Designing a Minibinder Against a YceI-like Protein

The target, a lipid/polyisoprenoid-binding YceI-like domain-containing protein from Actinomycetes: MTNATVQPPAVGTYLIDPSTSTIRFTTRHMFGAQAVKGTFDLRSGEILVADPLTASQVAASASADSFATGNPKRDKHVKSADFLQAEAHPEISFRSSELIRDDASWRLRGTITARGNTAPIELTIIEATTDPTGLALRATGKVDRYAHGITKGKGMAARYLTLDISAHANRV

The starting binder, 66 residues long: SEAGMTPEERRERRRRILTEFAASEMEELQAVLASLIRRGSSRRAIEFTRSIMARFPAYVAREARE

The site on the target includes a helical stretch (K73, R74, K76, H77), strand residues A33 and Q34, and loops carrying M30, F31, N71, D82, K152 and M156. The binder's first helix lies along the largely basic helical stretch, while its second meets the nonpolar M30, F31 and M156. All structures and binding outcomes here are computed, and none is measured. Each variant is made from the best design so far and compared with it, and every edit is to the binder.

1. The first variant combines R14→Q, L18→T and E25→D, all in the first helix. R14 forms a salt bridge with target D82, and L18 grazes target H77. E25 hydrogen-bonds to target H29 and Q34, packs against M30 and pairs with R74. Predicted affinity is far lower, and no reliable bound pose emerges. A lost salt bridge and the weaker helix formers threonine and aspartate may all contribute, but their effects cannot be separated.

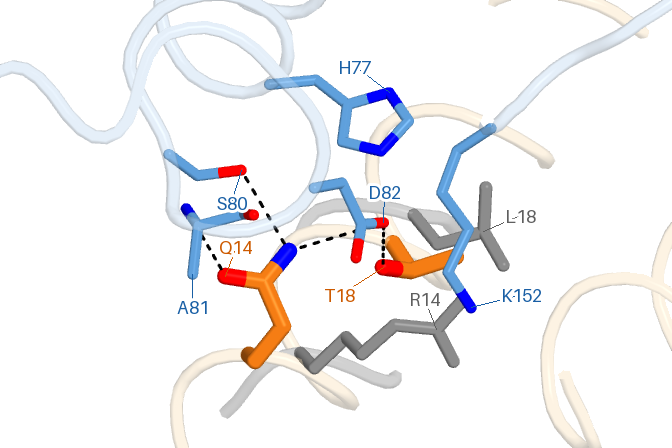
R14→Q and L18→T near target H77, D82 and K152, with old side chains in gray, new ones in orange and target residues in blue. Each close-up shows one of several predicted models, with close polar atoms joined by dashes; only those that persist from model to model count as bonds in the text.

2. E25→P replaces only the glutamate that meets target H29, M30, Q34 and R74. The result is a large predicted loss, with no dependable placement on the target. Proline lacks the backbone NH that a helix needs, so it probably distorts the first helix in the middle of its binding face.

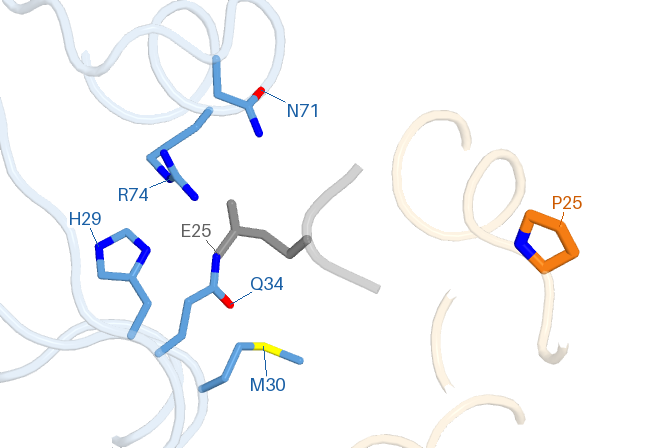
E25→P, overlaid on the earlier design's pose, near target H29, M30, Q34 and R74.

3. E25→A shortens the same glutamate to a methyl group. Predicted affinity is about unchanged, and the starting design stays. A25 retains only the packing on target M30, while binder R13 gains a salt bridge to target E87 and binder F48 settles against target F31. The glutamate's polar contacts appear dispensable, which suggests that proline's problem lies in the backbone.

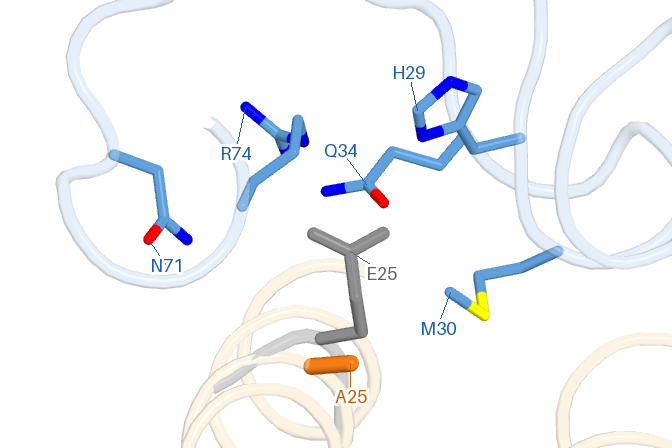
E25→A near target H29, M30, Q34 and R74.

4. Next come L18→H, F21→I and L29→I. L18 skims target H77, F21 packs against target R74, H77 and M156, and L29 rests on target M30. This variant underperforms in silico by a wide margin. The pose shifts: H18 hydrogen-bonds to target D82, binder R14 loses that partner, and I21 reaches only H77. Losing the broad aromatic ring is a plausible cause, though the edits are not tested apart.

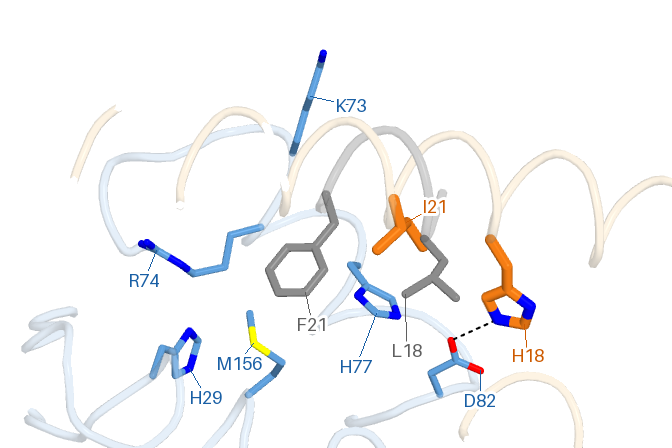
F21→I and L18→H near target R74, H77, D82 and M156.

5. F56→R changes a second-helix residue that packs against target M30 and M156. Predicted affinity drops sharply, and the model finds no convincing complex. Methionines offer a flexible nonpolar surface that suits a phenyl ring, and arginine probably fails by bringing a charge there without a partner.

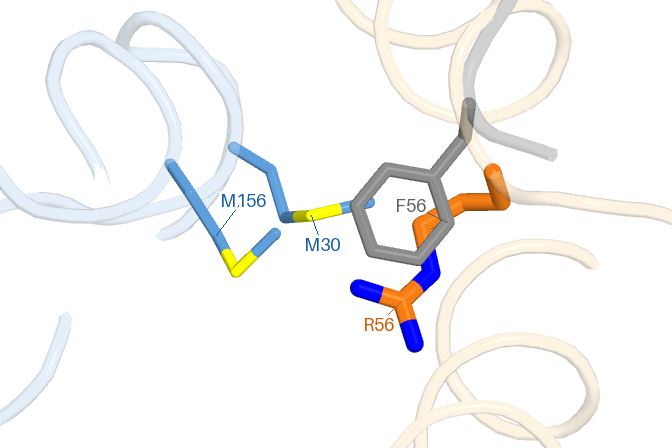
F56→R, overlaid on the earlier design's pose, beside target M30 and M156.

6. This variant carries R14→H, F48→R and E66→Q. R14 pairs with target D82, F48 brushes target F31 and A33, and the terminal E66 pairs with target K152. A large predicted loss follows. H14 hydrogen-bonds to D82, but both salt bridges are gone, R48 finds no stable partner, and binder I52 leaves target M30. The lost charge pairs may explain it, although arginine near a nonpolar patch could also hurt.

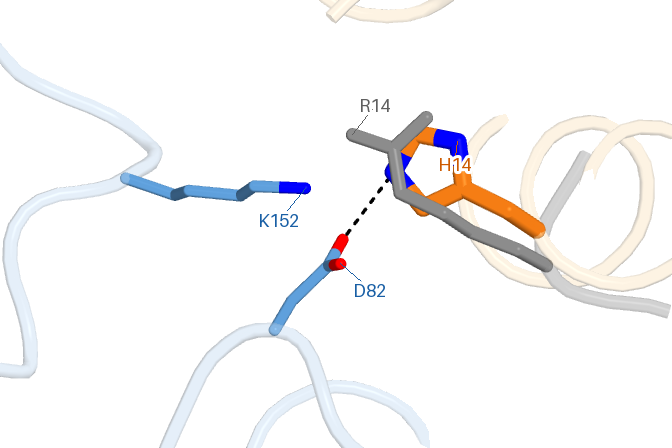
R14→H beside target D82 and K152.

7. F48→H alone alters the ring that lightly touches target F31 and A33. The variant performs about equally in silico and is not kept. H48 still grazes F31, so this position seems peripheral enough to accept a more polar ring.

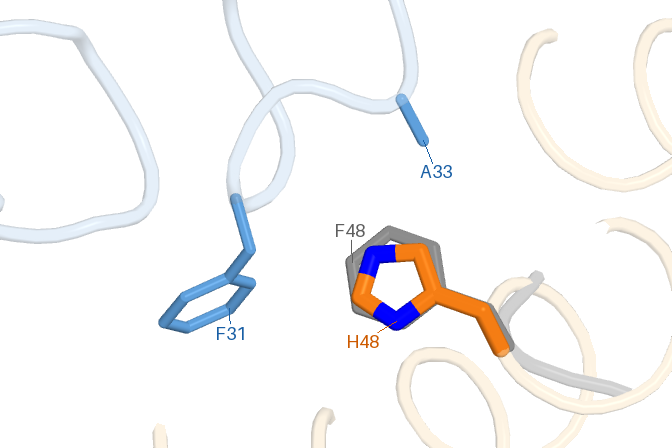
F48→H near target F31 and A33.

8. T49→Q changes a second-helix residue with no consistent target contact. Predicted affinity is higher, and this becomes the best design so far. Q49 makes no lasting contact either. Elsewhere, binder R13 pairs with target E87, binder I52 packs on target A33 and binder R55 on target F31, while binder Y59 loses a hydrogen bond to the backbone of target K154. The benefit is probably indirect, since glutamine suits a helix better than β-branched threonine does.

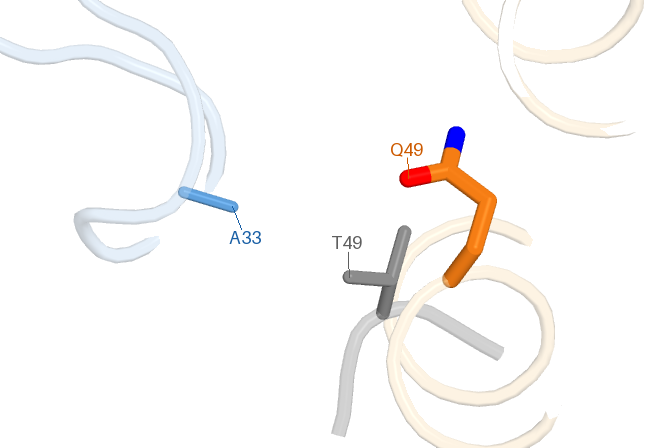
T49→Q near target A33.

9. With Q49 in place, the edits are I17→D, F21→Y and E28→S. I17 packs on target K76, H77 and S80, and F21 on target R74, H77 and M156. E28 hydrogen-bonds to target N71 and pairs with R74. Predicted affinity is much lower. D17 forms a salt bridge with K76 but leaves H77 and S80, Y21 trades M156 for target K73, and S28 hardly reaches the target. Binder E20 also loses its salt bridge to K73. The new charge pair may be a poor exchange for isoleucine's packing, though no edit is isolated.

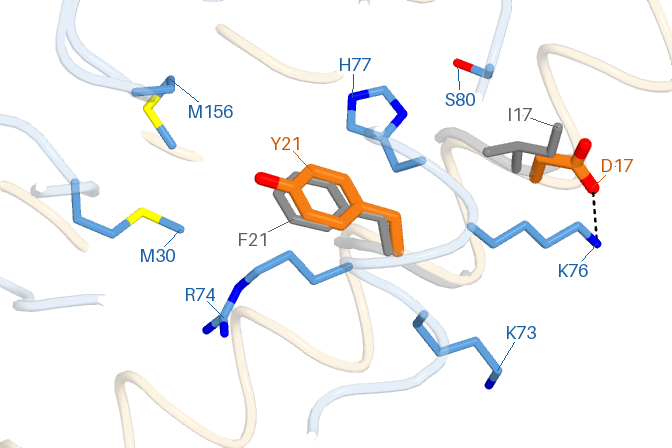
F21→Y and I17→D near target K73, R74, K76, H77, S80 and M156.

10. L29→A trims the leucine resting on target M30. There is no clear predicted change, and the edit is dropped. A29 only skims M30 and Q34, and binder E25 loses its contacts with both. Meanwhile binder Q49 hydrogen-bonds to target Q34 and binder F56 gains target F31, which may compensate.

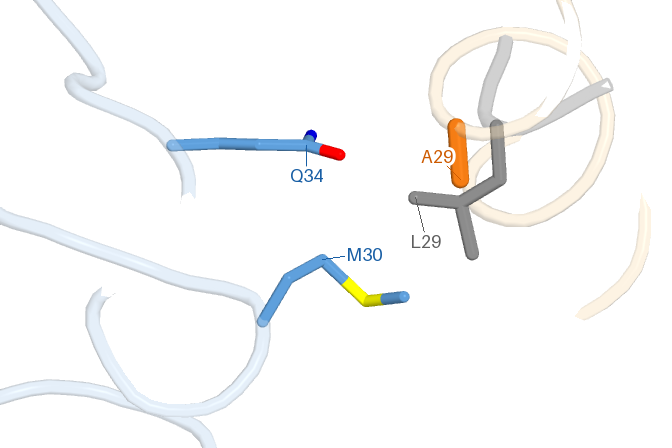
L29→A near target M30 and Q34.

11. R14→N, E25→A and Y59→R come together. R14 pairs with target D82, E25 contacts target M30, Q34 and R74, and Y59 packs on target F31, G153 and M156. The variant badly underperforms in silico and has no trustworthy pose. Because E25→A alone is neutral in the starting design, suspicion falls on the lost D82 salt bridge, the charge placed against a nonpolar surface at 59, or both.

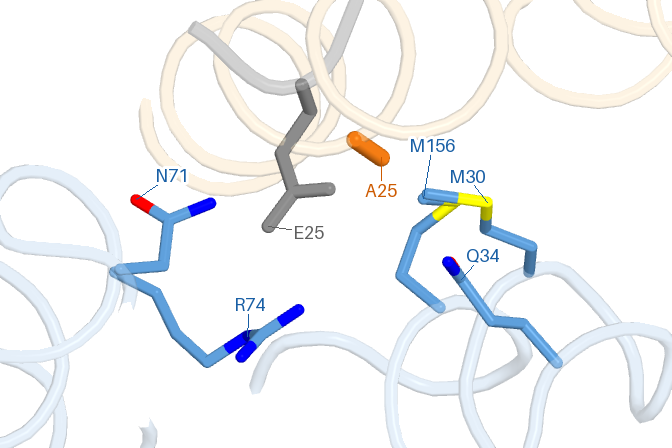
E25→A near target M30, Q34 and R74.

12. The next variant has F21→E, E25→D and F48→V. F21 lies against target R74, H77 and M156, E25 against target M30, Q34 and R74, and F48 now against target A33. The predicted loss is large, and the binder cannot be placed with confidence. Glutamate might seem suited to the basic target helix, but it cannot supply a ring's packing surface. Aspartate and valine may also weaken the binder's helices, so the cause remains uncertain.

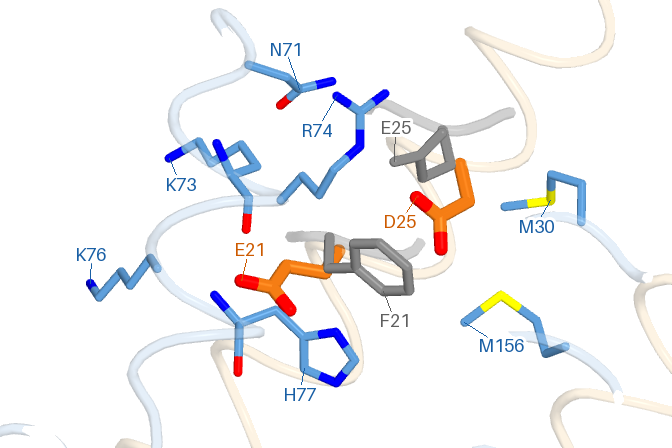
F21→E and E25→D, overlaid on the earlier design's pose, near target M30, R74, H77 and M156.

13. E25→Q, E28→F and L29→M alter a cluster in the first helix. Both glutamates pair with target R74, E28 also hydrogen-bonds to target N71, and L29 packs on target M30. Predicted affinity stays about level, so nothing carries forward. Q25 keeps target M30 and Q34, M29 keeps M30, and F28 just brushes Q34. Binder S24 loses target N71, while binder F21 gains M30. Both salt bridges to R74 vanish, suggesting that they add little net benefit.

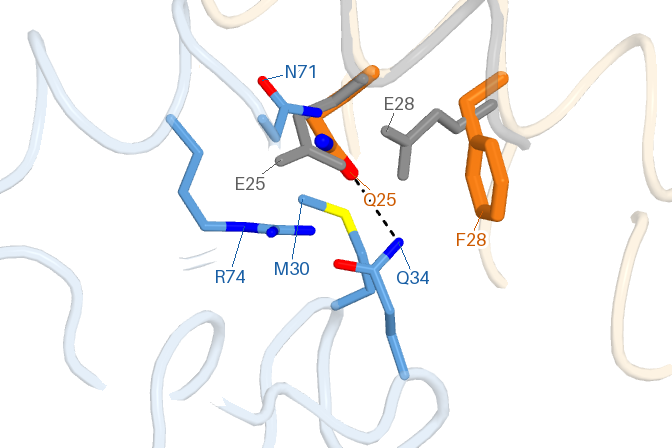
E25→Q and E28→F near target M30, Q34, N71 and R74.

14. R55→K swaps the basic residue that packs on target F31. The two designs are comparable in silico, and arginine stays. K55 packs on the same ring, presumably because either long side chain can serve.

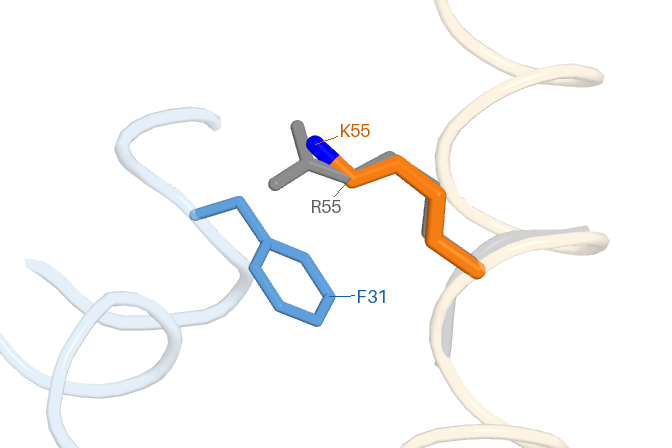
R55→K beside target F31.

15. This variant combines F21→Y, F48→H and P57→V. F21 packs on target R74, H77 and M156, F48 touches target A33, and P57 sits in the second helix with no regular target contact. It outperforms the best design so far in silico, and all three edits carry forward. Y21 packs on target K73, R74 and H77, while H48 and V57 make no steady contact. Binder E63 gains a salt bridge to target K152, and binder I52 and Y59 leave target F31. Removing a helical proline may help, or tyrosine may suit the polar surroundings, but neither is isolated. Tyrosine's presence here does suggest that the loss in variant 9 owes more to its companion edits.

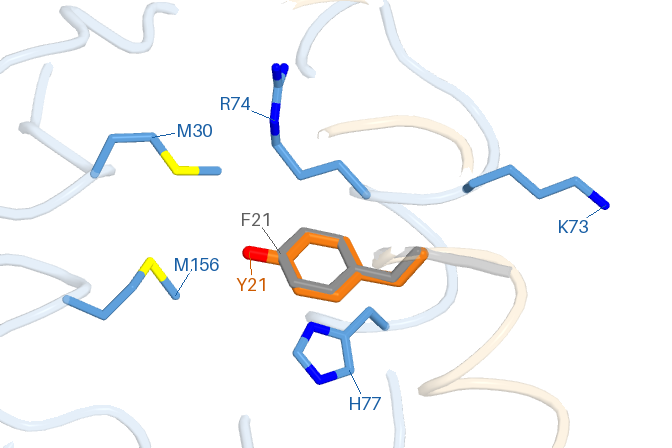
F21→Y near target K73, R74, H77 and M156.

16. On this new background come S1→E, R14→F and R55→K. S1 grazes target E87, R14 pairs with target D82, and R55 packs on target F31. Predicted affinity falls steeply. F14 packs on target H77 and D82 without a salt bridge, E1 has no stable contact, and K55 keeps F31. Binder E28 also loses target N71 and R74. Since R55→K is neutral in variant 14 and residue 1 is marginal, R14→F is the likeliest cause.

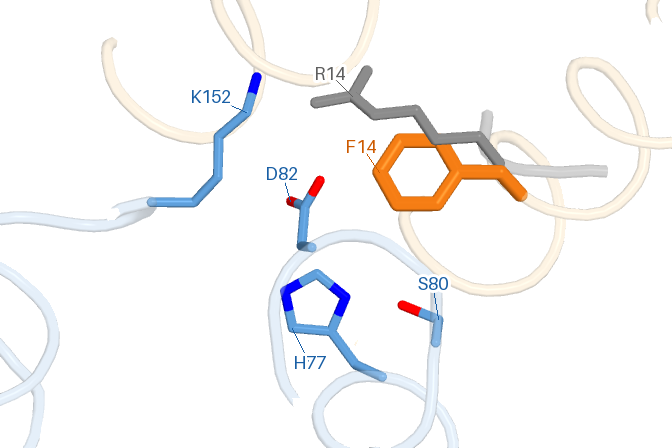
R14→F near target H77, D82 and K152.

17. E28→Q removes the charge from the residue that bonds to target N71 and R74. The predicted effect is negligible, and glutamate is retained. Q28 only grazes target Q34, N71 and R74, which again suggests that these polar contacts are optional.

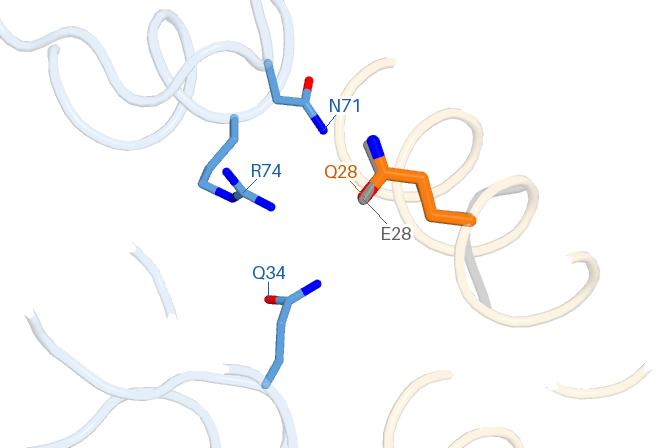
E28→Q near target Q34, N71 and R74.

18. E63→Y replaces a second-helix residue that pairs with target K152 but also lies near the like-charged target D82. Predicted affinity is much the same, and the edit is not adopted. Y63 packs on target H77, D82, F83 and K152 and hydrogen-bonds to D82. Binder I52 and Y59 regain target M30 and F31, respectively, while binder I17 loses target S80. The added packing may merely offset what is lost, so a richer set of contacts need not mean a predicted gain.

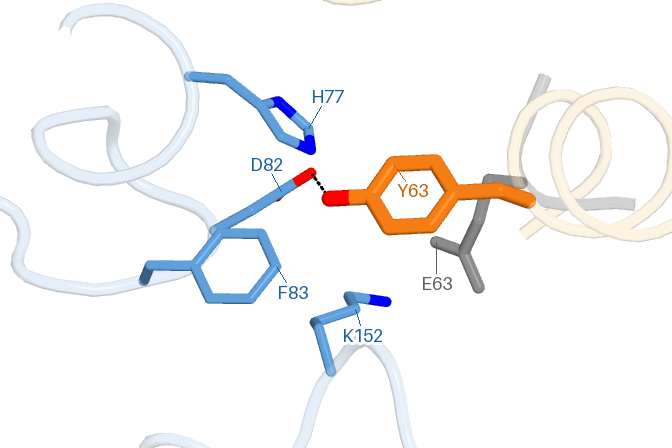
E63→Y near target H77, D82, F83 and K152.

19. E25→N changes the glutamate that now packs on target M30 and pairs with target R74. The variant underperforms in silico and is set aside. N25 keeps M30 but loses the salt bridge, and binder Y21 loses target K73. Alanine and glutamine give up that bridge in earlier variants without a predicted loss, so asparagine's poor helix propensity is the likelier reason. This also fits the results with proline and aspartate.

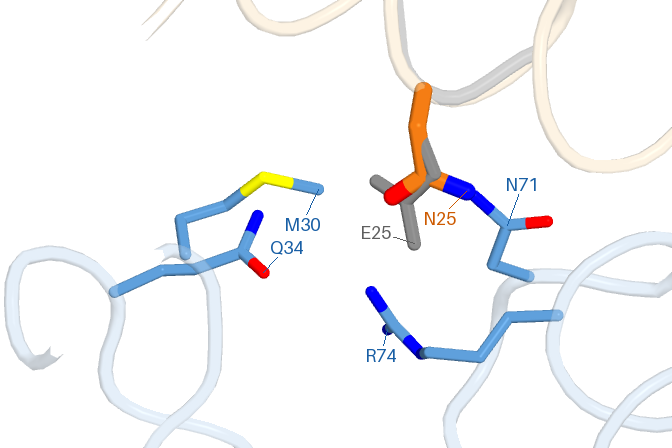
E25→N near target M30, Q34, N71 and R74.

The best design overall is variant 15, which carries F21→Y, F48→H, T49→Q and P57→V. It outperforms the starting design in silico and has a confidently modelled interface.

Its sequence: SEAGMTPEERRERRRRILTEYAASEMEELQAVLASLIRRGSSRRAIEHQRSIMARFVAYVAREARE

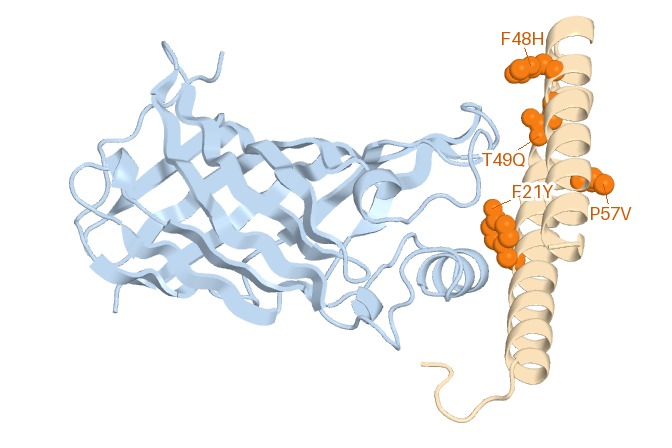
The whole final complex, with the target in pale blue, the binder in pale orange and the side chains that differ from the start as orange spheres.

For this target, the predictions favor nonpolar and aromatic packing supported by well-formed helices. The clearest requirement is binder F56 against target M30, where arginine alone causes a large predicted loss. They also favor phenylalanine or tyrosine at binder position 21 against target R74 and H77, isoleucine at 17 against target K76, H77 and S80, and tyrosine at 59 against target G153 and M156. Among the salt bridges, binder R14 with target D82 looks the most worth keeping, since every variant that replaces it suffers a large predicted loss. The evidence for positions 14, 17, 21 and 59 comes only from combined edits.

Binder positions 28, 29, 48, 55 and 63 appear more tolerant. Position 25 seems to need a good helix former, such as glutamate, alanine or glutamine, more than a charge. Both predicted gains include replacing a poor helix former that has no steady target contact, at 49 and at 57. The predictions argue against proline, asparagine and probably aspartate at 25, and against trading the main packing residues for charged ones, even where an opposite charge on the target is close by.